# A minibinder interface with the type IV secretion protein Rhs

The starting design was a helical minibinder of 63 residues, modelled against the type IV secretion protein Rhs from Bacillota.

Target sequence: MVEKTAILLLRTYLDIPKGTGNTVSNYLDDIVEAGSVNATKMNKLKNAIQNNTFSVDELSEIRKKMSDLGITKEYNEALIKLDFGKYLRGLIGAPPTAMIDPHAHHILFKKGLRQKQQELVREGQEILRKYGIDPIIGKENLVWAPNRIAGQHGIERLQHIIDKLKAVDSFGGTREKMVEMLKLLGEEAASMK

Starting binder sequence: MRRYSLEDRLRRIDEELPEPVAEELMWAFEKGGLDEDDIRRLARALGVSEEVAEAIIAIYREA

Structure prediction before any mutation:
Amino acid sequence: MVEKTAILLLRTYLDIPKGTGNTVSNYLDDIVEAGSVNATKMNKLKNAIQNNTFSVDELSEIRKKMSDLGITKEYNEALIKLDFGKYLRGLIGAPPTAMIDPHAHHILFKKGLRQKQQELVREGQEILRKYGIDPIIGKENLVWAPNRIAGQHGIERLQHIIDKLKAVDSFGGTREKMVEMLKLLGEEAASMK
Amino acid sequence: MRRYSLEDRLRRIDEELPEPVAEELMWAFEKGGLDEDDIRRLARALGVSEEVAEAIIAIYREA
Repeated sequence: MVEKTAILLLRTYLDIPKGTGNTVSNYLDDIVEAGSVNATKMNKLKNAIQNNTFSVDELSEIRKKMSDLGITKEYNEALIKLDFGKYLRGLIGAPPTAMIDPHAHHILFKKGLRQKQQELVREGQEILRKYGIDPIIGKENLVWAPNRIAGQHGIERLQHIIDKLKAVDSFGGTREKMVEMLKLLGEEAASMK
Repeated sequence: MRRYSLEDRLRRIDEELPEPVAEELMWAFEKGGLDEDDIRRLARALGVSEEVAEAIIAIYREA
């Protein structure tokens, strides 16, 4: 049942007729043309995501479809440029009224500038993906935090985050434990001064 | 070495980019909604050399 059903669902998903009316299908029609990504369609998809058009399940479906089409790189490149303040406001509501200069903060940073930071970010993102957490648009990795706090994106903070994710991963981690760890790290980020 | 590898670009950023400038760029990266020209203009405004700025843009472009 499950194995044949999973294969059939994959085939059905890949063979969705153009113009057939579900929300995801409407955005994915012709997103690959002549072996390359249609930039206009990708931008429309990005804007739809930014505007909270899709449920969590639909976002997972989109992620899988991008992988099946071989355009995960182009998708991620579009997503890292989202207006995350607008996105997060639609996901979880306005920031706390007492928070000064709030921004939509990735608990595990989505980018690192320096070589060691890039290595740690890649490593942490791989851990999050292992537990089904999208490092870029997953709400589990986003929190309202005050902006412009010294060290907020520094190497010491990043190493601390990575050490905690690895601890969960190394000692019998589950998705629930990873989400709980992100919540604790997010509370830390939200209270930085 | 006629083309700079990713490793060379990262090394230059590590060596040449002051921490306060790196913090400003990281805040811009976190904000999102900025295109590459926005990041380039910010880097120039922060006094980043053109070579280091293009390394930063390459990092920003990649997911």

The binder sat mostly against target loops. Its helix 1 and the following loop met target R114 and Q115. Helix 2 bridged the target's K110 to R114 stretch and its R148 to H153 loop, while helix 4 and the tail reached target K111, N76, E77 and K81.

All structures here were computed, and every gain, loss or lack of change is likewise a calculated estimate, not a measurement. Each variant was compared with its parent, the best design at that point.

## Helix 4, the first loop and helix 2

R to K at position 61 was predicted to be tolerated, leaving the design about level with its parent. In helix 4, the arginine had only grazed target E77, and the lysine grazed E77 and I80. Binder M26 also picked up a contact with target G112. The swap preserved both the positive charge and its marginal role, and it was not kept.

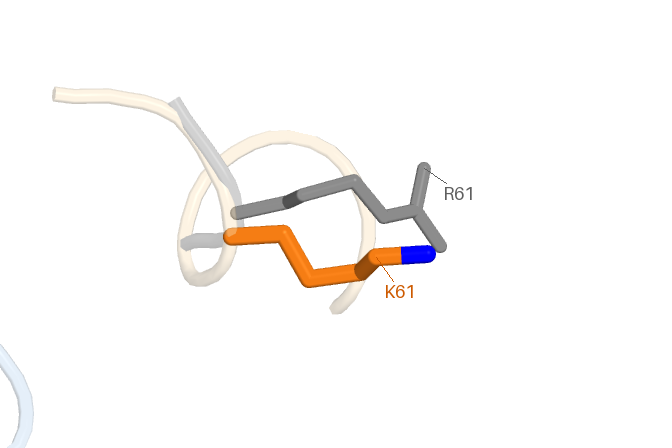
R to K at position 61, with the old side chain gray and the new one orange; target residues, blue in close-ups, are too distant to appear here. The close-ups each come from a single predicted structure, whose polar contacts are dashed; the text goes by what most predictions agree on, which may be fewer bonds.

With L to K at position 17, the binder was predicted to bind far more weakly. This loop leucine had hydrogen-bonded to target R114 through its backbone, and the variant could not be placed reliably. Lysine has the same backbone, so the cause may have been a positive charge near R114 or lost hydrophobic support for the loop. L17 stayed.

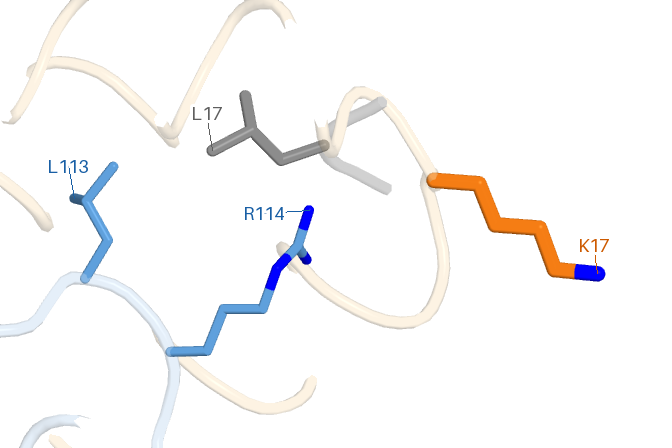
L to K at position 17, overlaid on the parent's pose beside target L113 and R114.

F to W at position 29 scored about the same as the parent and was not adopted. The backbone hydrogen bond from this helix 2 position to target K110 survived, but tryptophan lost the phenylalanine's packing against K111 and L113. That packing apparently contributed little.

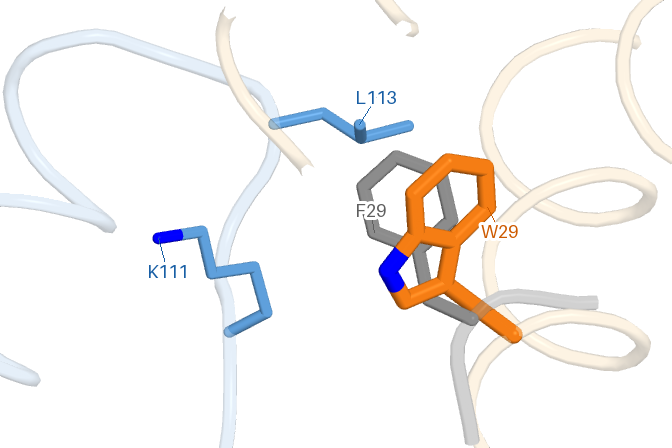
F to W at position 29, with target K111 and L113.

A variant combining W to S at position 27 with L to Y at position 34 underperformed in silico and was dropped. Binder W27 had rested against target R148 and hydrogen-bonded to Q152, whereas L34, in a loop, only brushed target K81. The variant's binding mode was uncertain. Removing the large ring was a plausible cause, although the two mutations were not separated.

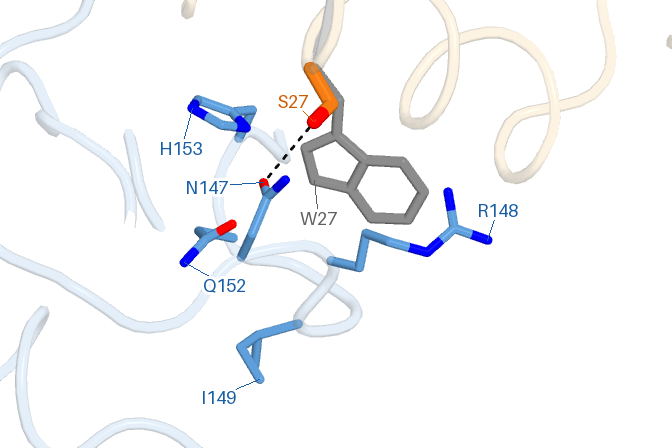
W to S at position 27, with target N147, R148, I149, Q152 and H153.

## Helices 1 and 4

R to E at position 61 was predicted to be advantageous. Where arginine had skimmed the acidic target E77, glutamate lay against target K81 and formed a salt bridge with it. Since lysine at position 61 had made no difference, the reversal of charge probably mattered. This variant became the parent.

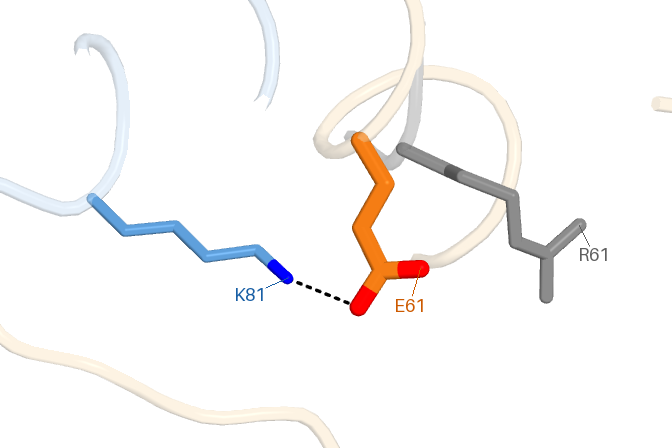
R to E at position 61, with target K81.

Next, R to Y at position 9 outperformed that parent in silico and was carried forward. Neither residue at this helix 1 position engaged the target consistently. Elsewhere, binder L17 and I59 gained packing against target L113, and binder E62 formed a salt bridge with target K73, while the bridge from E61 to target K81 disappeared. A shift in how the binder sat may have helped, but no direct contact explained the gain.

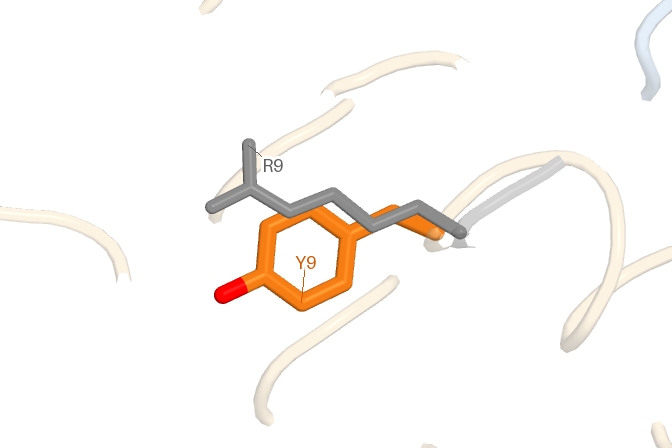
R to Y at position 9, with no target residue near enough to be drawn.

The variant with I to V at position 56 was predicted to bind more tightly and became the parent. The isoleucine in helix 4 had made no persistent contact, but valine settled against target L113. Removing one carbon while keeping a branched hydrophobic side chain may have allowed a closer fit around that leucine.

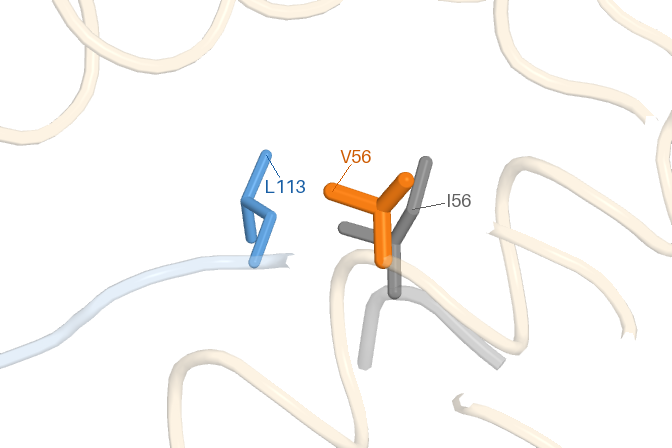
I to V at position 56, with target L113.

I to F at position 13 scored far below the parent and was discarded. The backbone of I13, in helix 1, had hydrogen-bonded to target R114, and no dependable arrangement of the complex emerged with phenylalanine. The bulky ring may have crowded target L113 or disturbed the binder's own core.

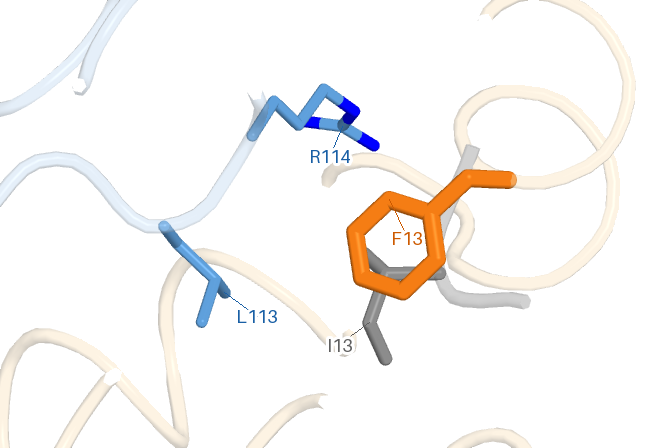
I to F at position 13, with target L113 and R114.

For L to K at position 10, the predicted effect was neutral. Leucine had lain against target R114 and Q115, and lysine instead met Q115 and Q118. Its long aliphatic stem could plausibly stand in for leucine along this polar patch. The parent kept L10.

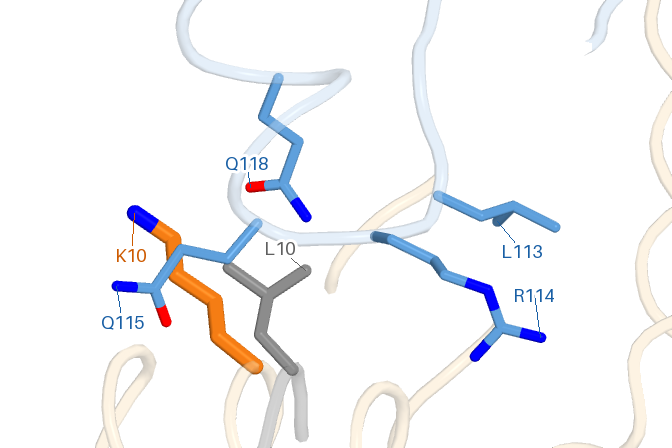
L to K at position 10, with target L113, R114, Q115 and Q118.

## Helix 2 and its surroundings

Together, E to L at position 23 and Y to F at position 60 were predicted to be severely damaging. In the parent, E23 in helix 2 hydrogen-bonded to the backbone of target G151. Y60 in helix 4 by now hydrogen-bonded to target K110 and leaned on K111. Both mutations removed side-chain hydrogen-bonding groups, and the variant's placement was unresolved. Either loss could have been responsible, and neither mutation was kept.

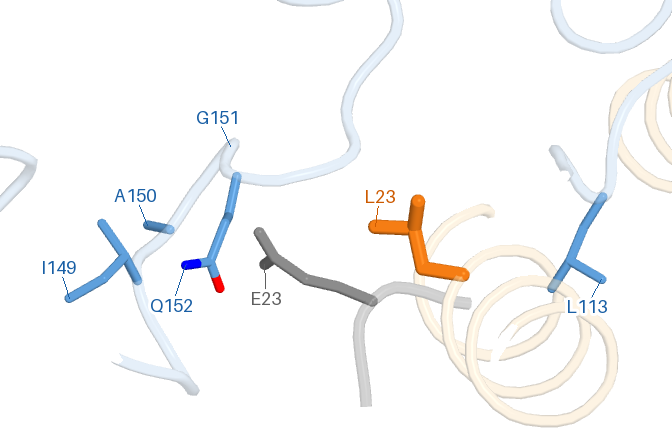
E to L at position 23, overlaid on the parent's pose with target L113 and I149 through Q152.

P to D at position 18 gave what was expected to be a much weaker binder, so the proline stayed. It had made only glancing contact with target R114, too little to explain why the variant lacked a reliable docking position. Proline's rigid backbone may have shaped the loop leading into helix 2, between binder L17 and E19, both of which engaged R114.

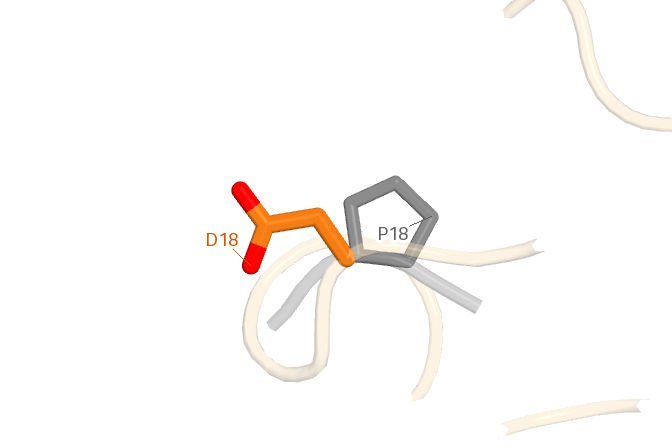
P to D at position 18, overlaid on the parent's pose, with no target residue close enough to show.

On its own, W to T at position 27 underperformed by a wide margin in silico and was rejected. In this parent, tryptophan lay across target R148 and I149, hydrogen-bonded to the I149 backbone, and bonded through its own backbone to N147. Threonine retained only the R148 packing. It was probably too short to cover the loop as the indole had, consistent with the earlier variant carrying serine here.

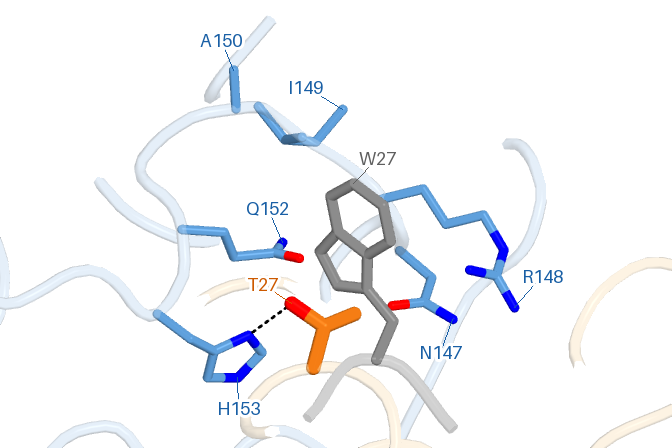
W to T at position 27, with target N147 through A150, Q152 and H153.

Pairing W to F at position 27 with E to R at position 30 produced a variant that scored far below the parent and was set aside. Binder E30 had formed a salt bridge with target K110 and rested against H153. The new complex could not be modelled with confidence. Arginine would face K110 with a like charge, and phenylalanine lacks the indole's hydrogen-bond donor, so either or both could have contributed.

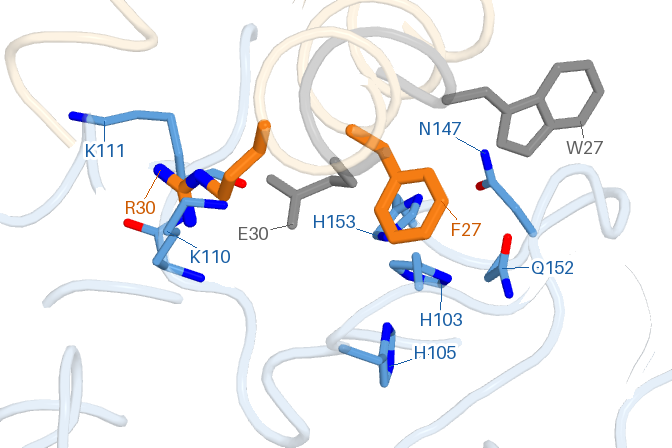
E to R at position 30 and W to F at position 27, overlaid on the parent's pose among target residues including H105, K110, N147 and H153.

M to I at position 26 with F to P at position 29 was predicted to bind much more weakly, and the parent stood. Binder M26 had spanned target L113 and H153, while F29 by this stage scarcely reached L113. The variant found no convincing fit. Proline could have disrupted helix 2, and isoleucine lacks methionine's flexible reach, but their separate effects were unknown.

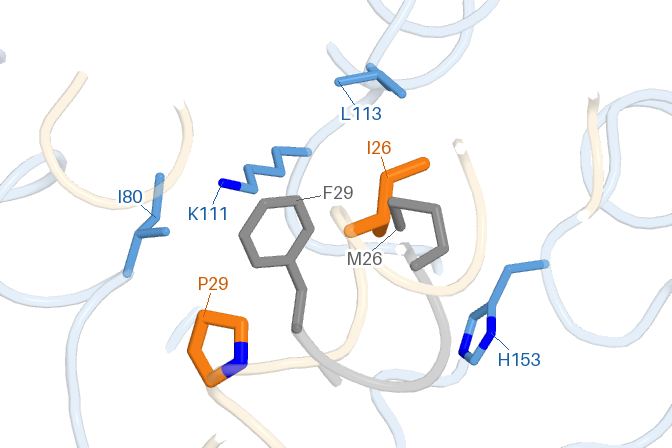
M to I at position 26 and F to P at position 29, with target I80, K111, L113 and H153.

## Around target R114

D to E at position 8 and I to V at position 13 jointly outperformed the parent in silico, and both were carried forward. Position 8 made no lasting target contact with either acid. V13 preserved the backbone hydrogen bond to target R114 and added packing against L113, while binder D14 gained packing against R114. Alongside the phenylalanine result, this suggested a preference for a compact side chain at position 13, though a contribution from E8 could not be excluded.

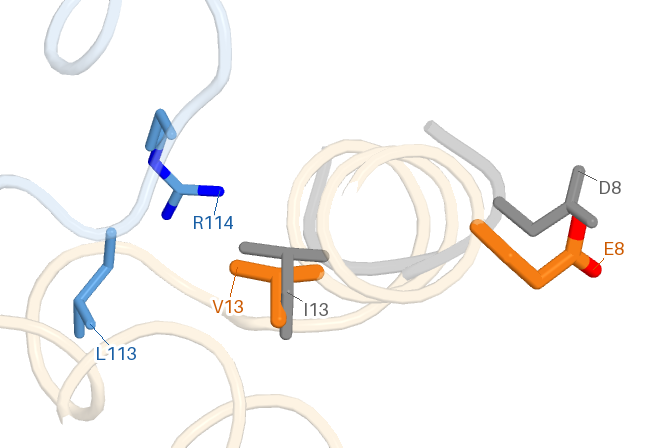
I to V at position 13 and D to E at position 8, with target L113 and R114.

The combination of L to S at position 17 and E to L at position 19 was predicted to be highly damaging and was not retained. Both original residues had held target R114, L17 by a backbone hydrogen bond and E19 by a salt bridge. How the variant would sit remained unclear. Leucine could not replace the negative charge, and serine, like lysine before it, may have deprived the loop of hydrophobic support. Neither effect was isolated.

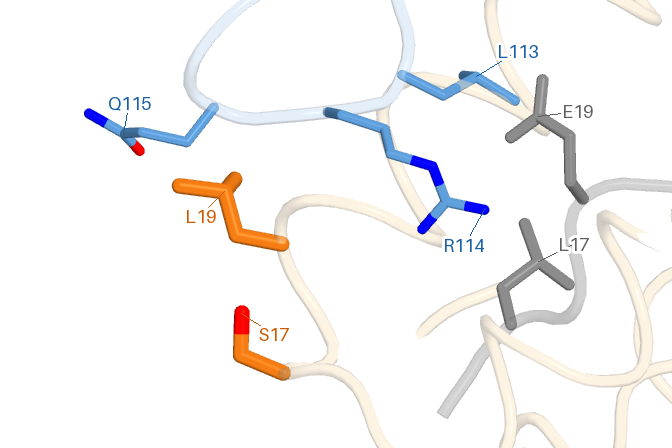
E to L at position 19 and L to S at position 17, overlaid on the parent's pose with target L113, R114 and Q115.

## The whole interface

The best design carried D to E at position 8, R to Y at position 9, I to V at positions 13 and 56, and R to E at position 61. It scored far above the starting design, and its interface was predicted with confidence.

Final binder sequence: MRRYSLEEYLRRVDEELPEPVAEELMWAFEKGGLDEDDIRRLARALGVSEEVAEAVIAIYEEA

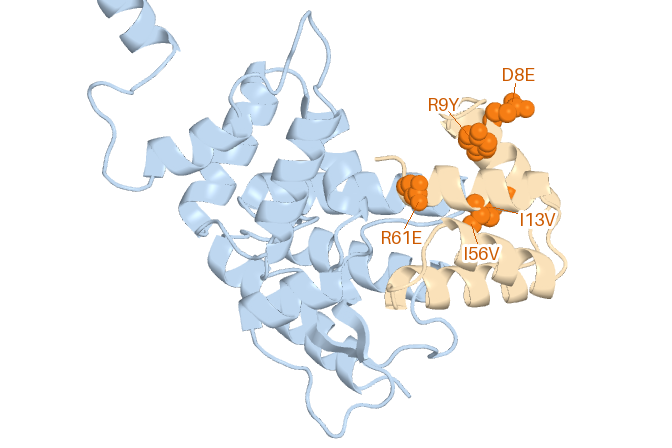
The final complex, with the target pale blue, the binder pale orange and the side chains that differ from the start as orange spheres.

The predictions favored a binder that surrounds target L113 with hydrophobic side chains: compact valines at positions 13 and 56, together with M26, I59 and Y60. The neighboring target R114 was held by the backbones of binder positions 13 and 17 and by an acid at position 19, with leucine and proline preferred at 17 and 18. At position 27, tryptophan was favored for covering target R148 and I149.

Acidic side chains suited the target's basic residues. Binder E24, E30 and E62 paired with target R148, K110 and K73 respectively, and E61 lay against target K81. Binder K31 supplied the opposite pairing with target D101, and binder E23 and Y60 added hydrogen bonds. Most of these polar contacts were not tested individually.

Lysine at position 10 and tryptophan at 29 were predicted to be tolerated. The predictions argued against a bulky ring at 13, lysine at 17, aspartate at 18 and a small residue at 27. On the less specific evidence of paired mutations, they also disfavored removing the polar groups at 19, 23 and 60, placing isoleucine at 26 or proline at 29, and putting a positive charge at 30.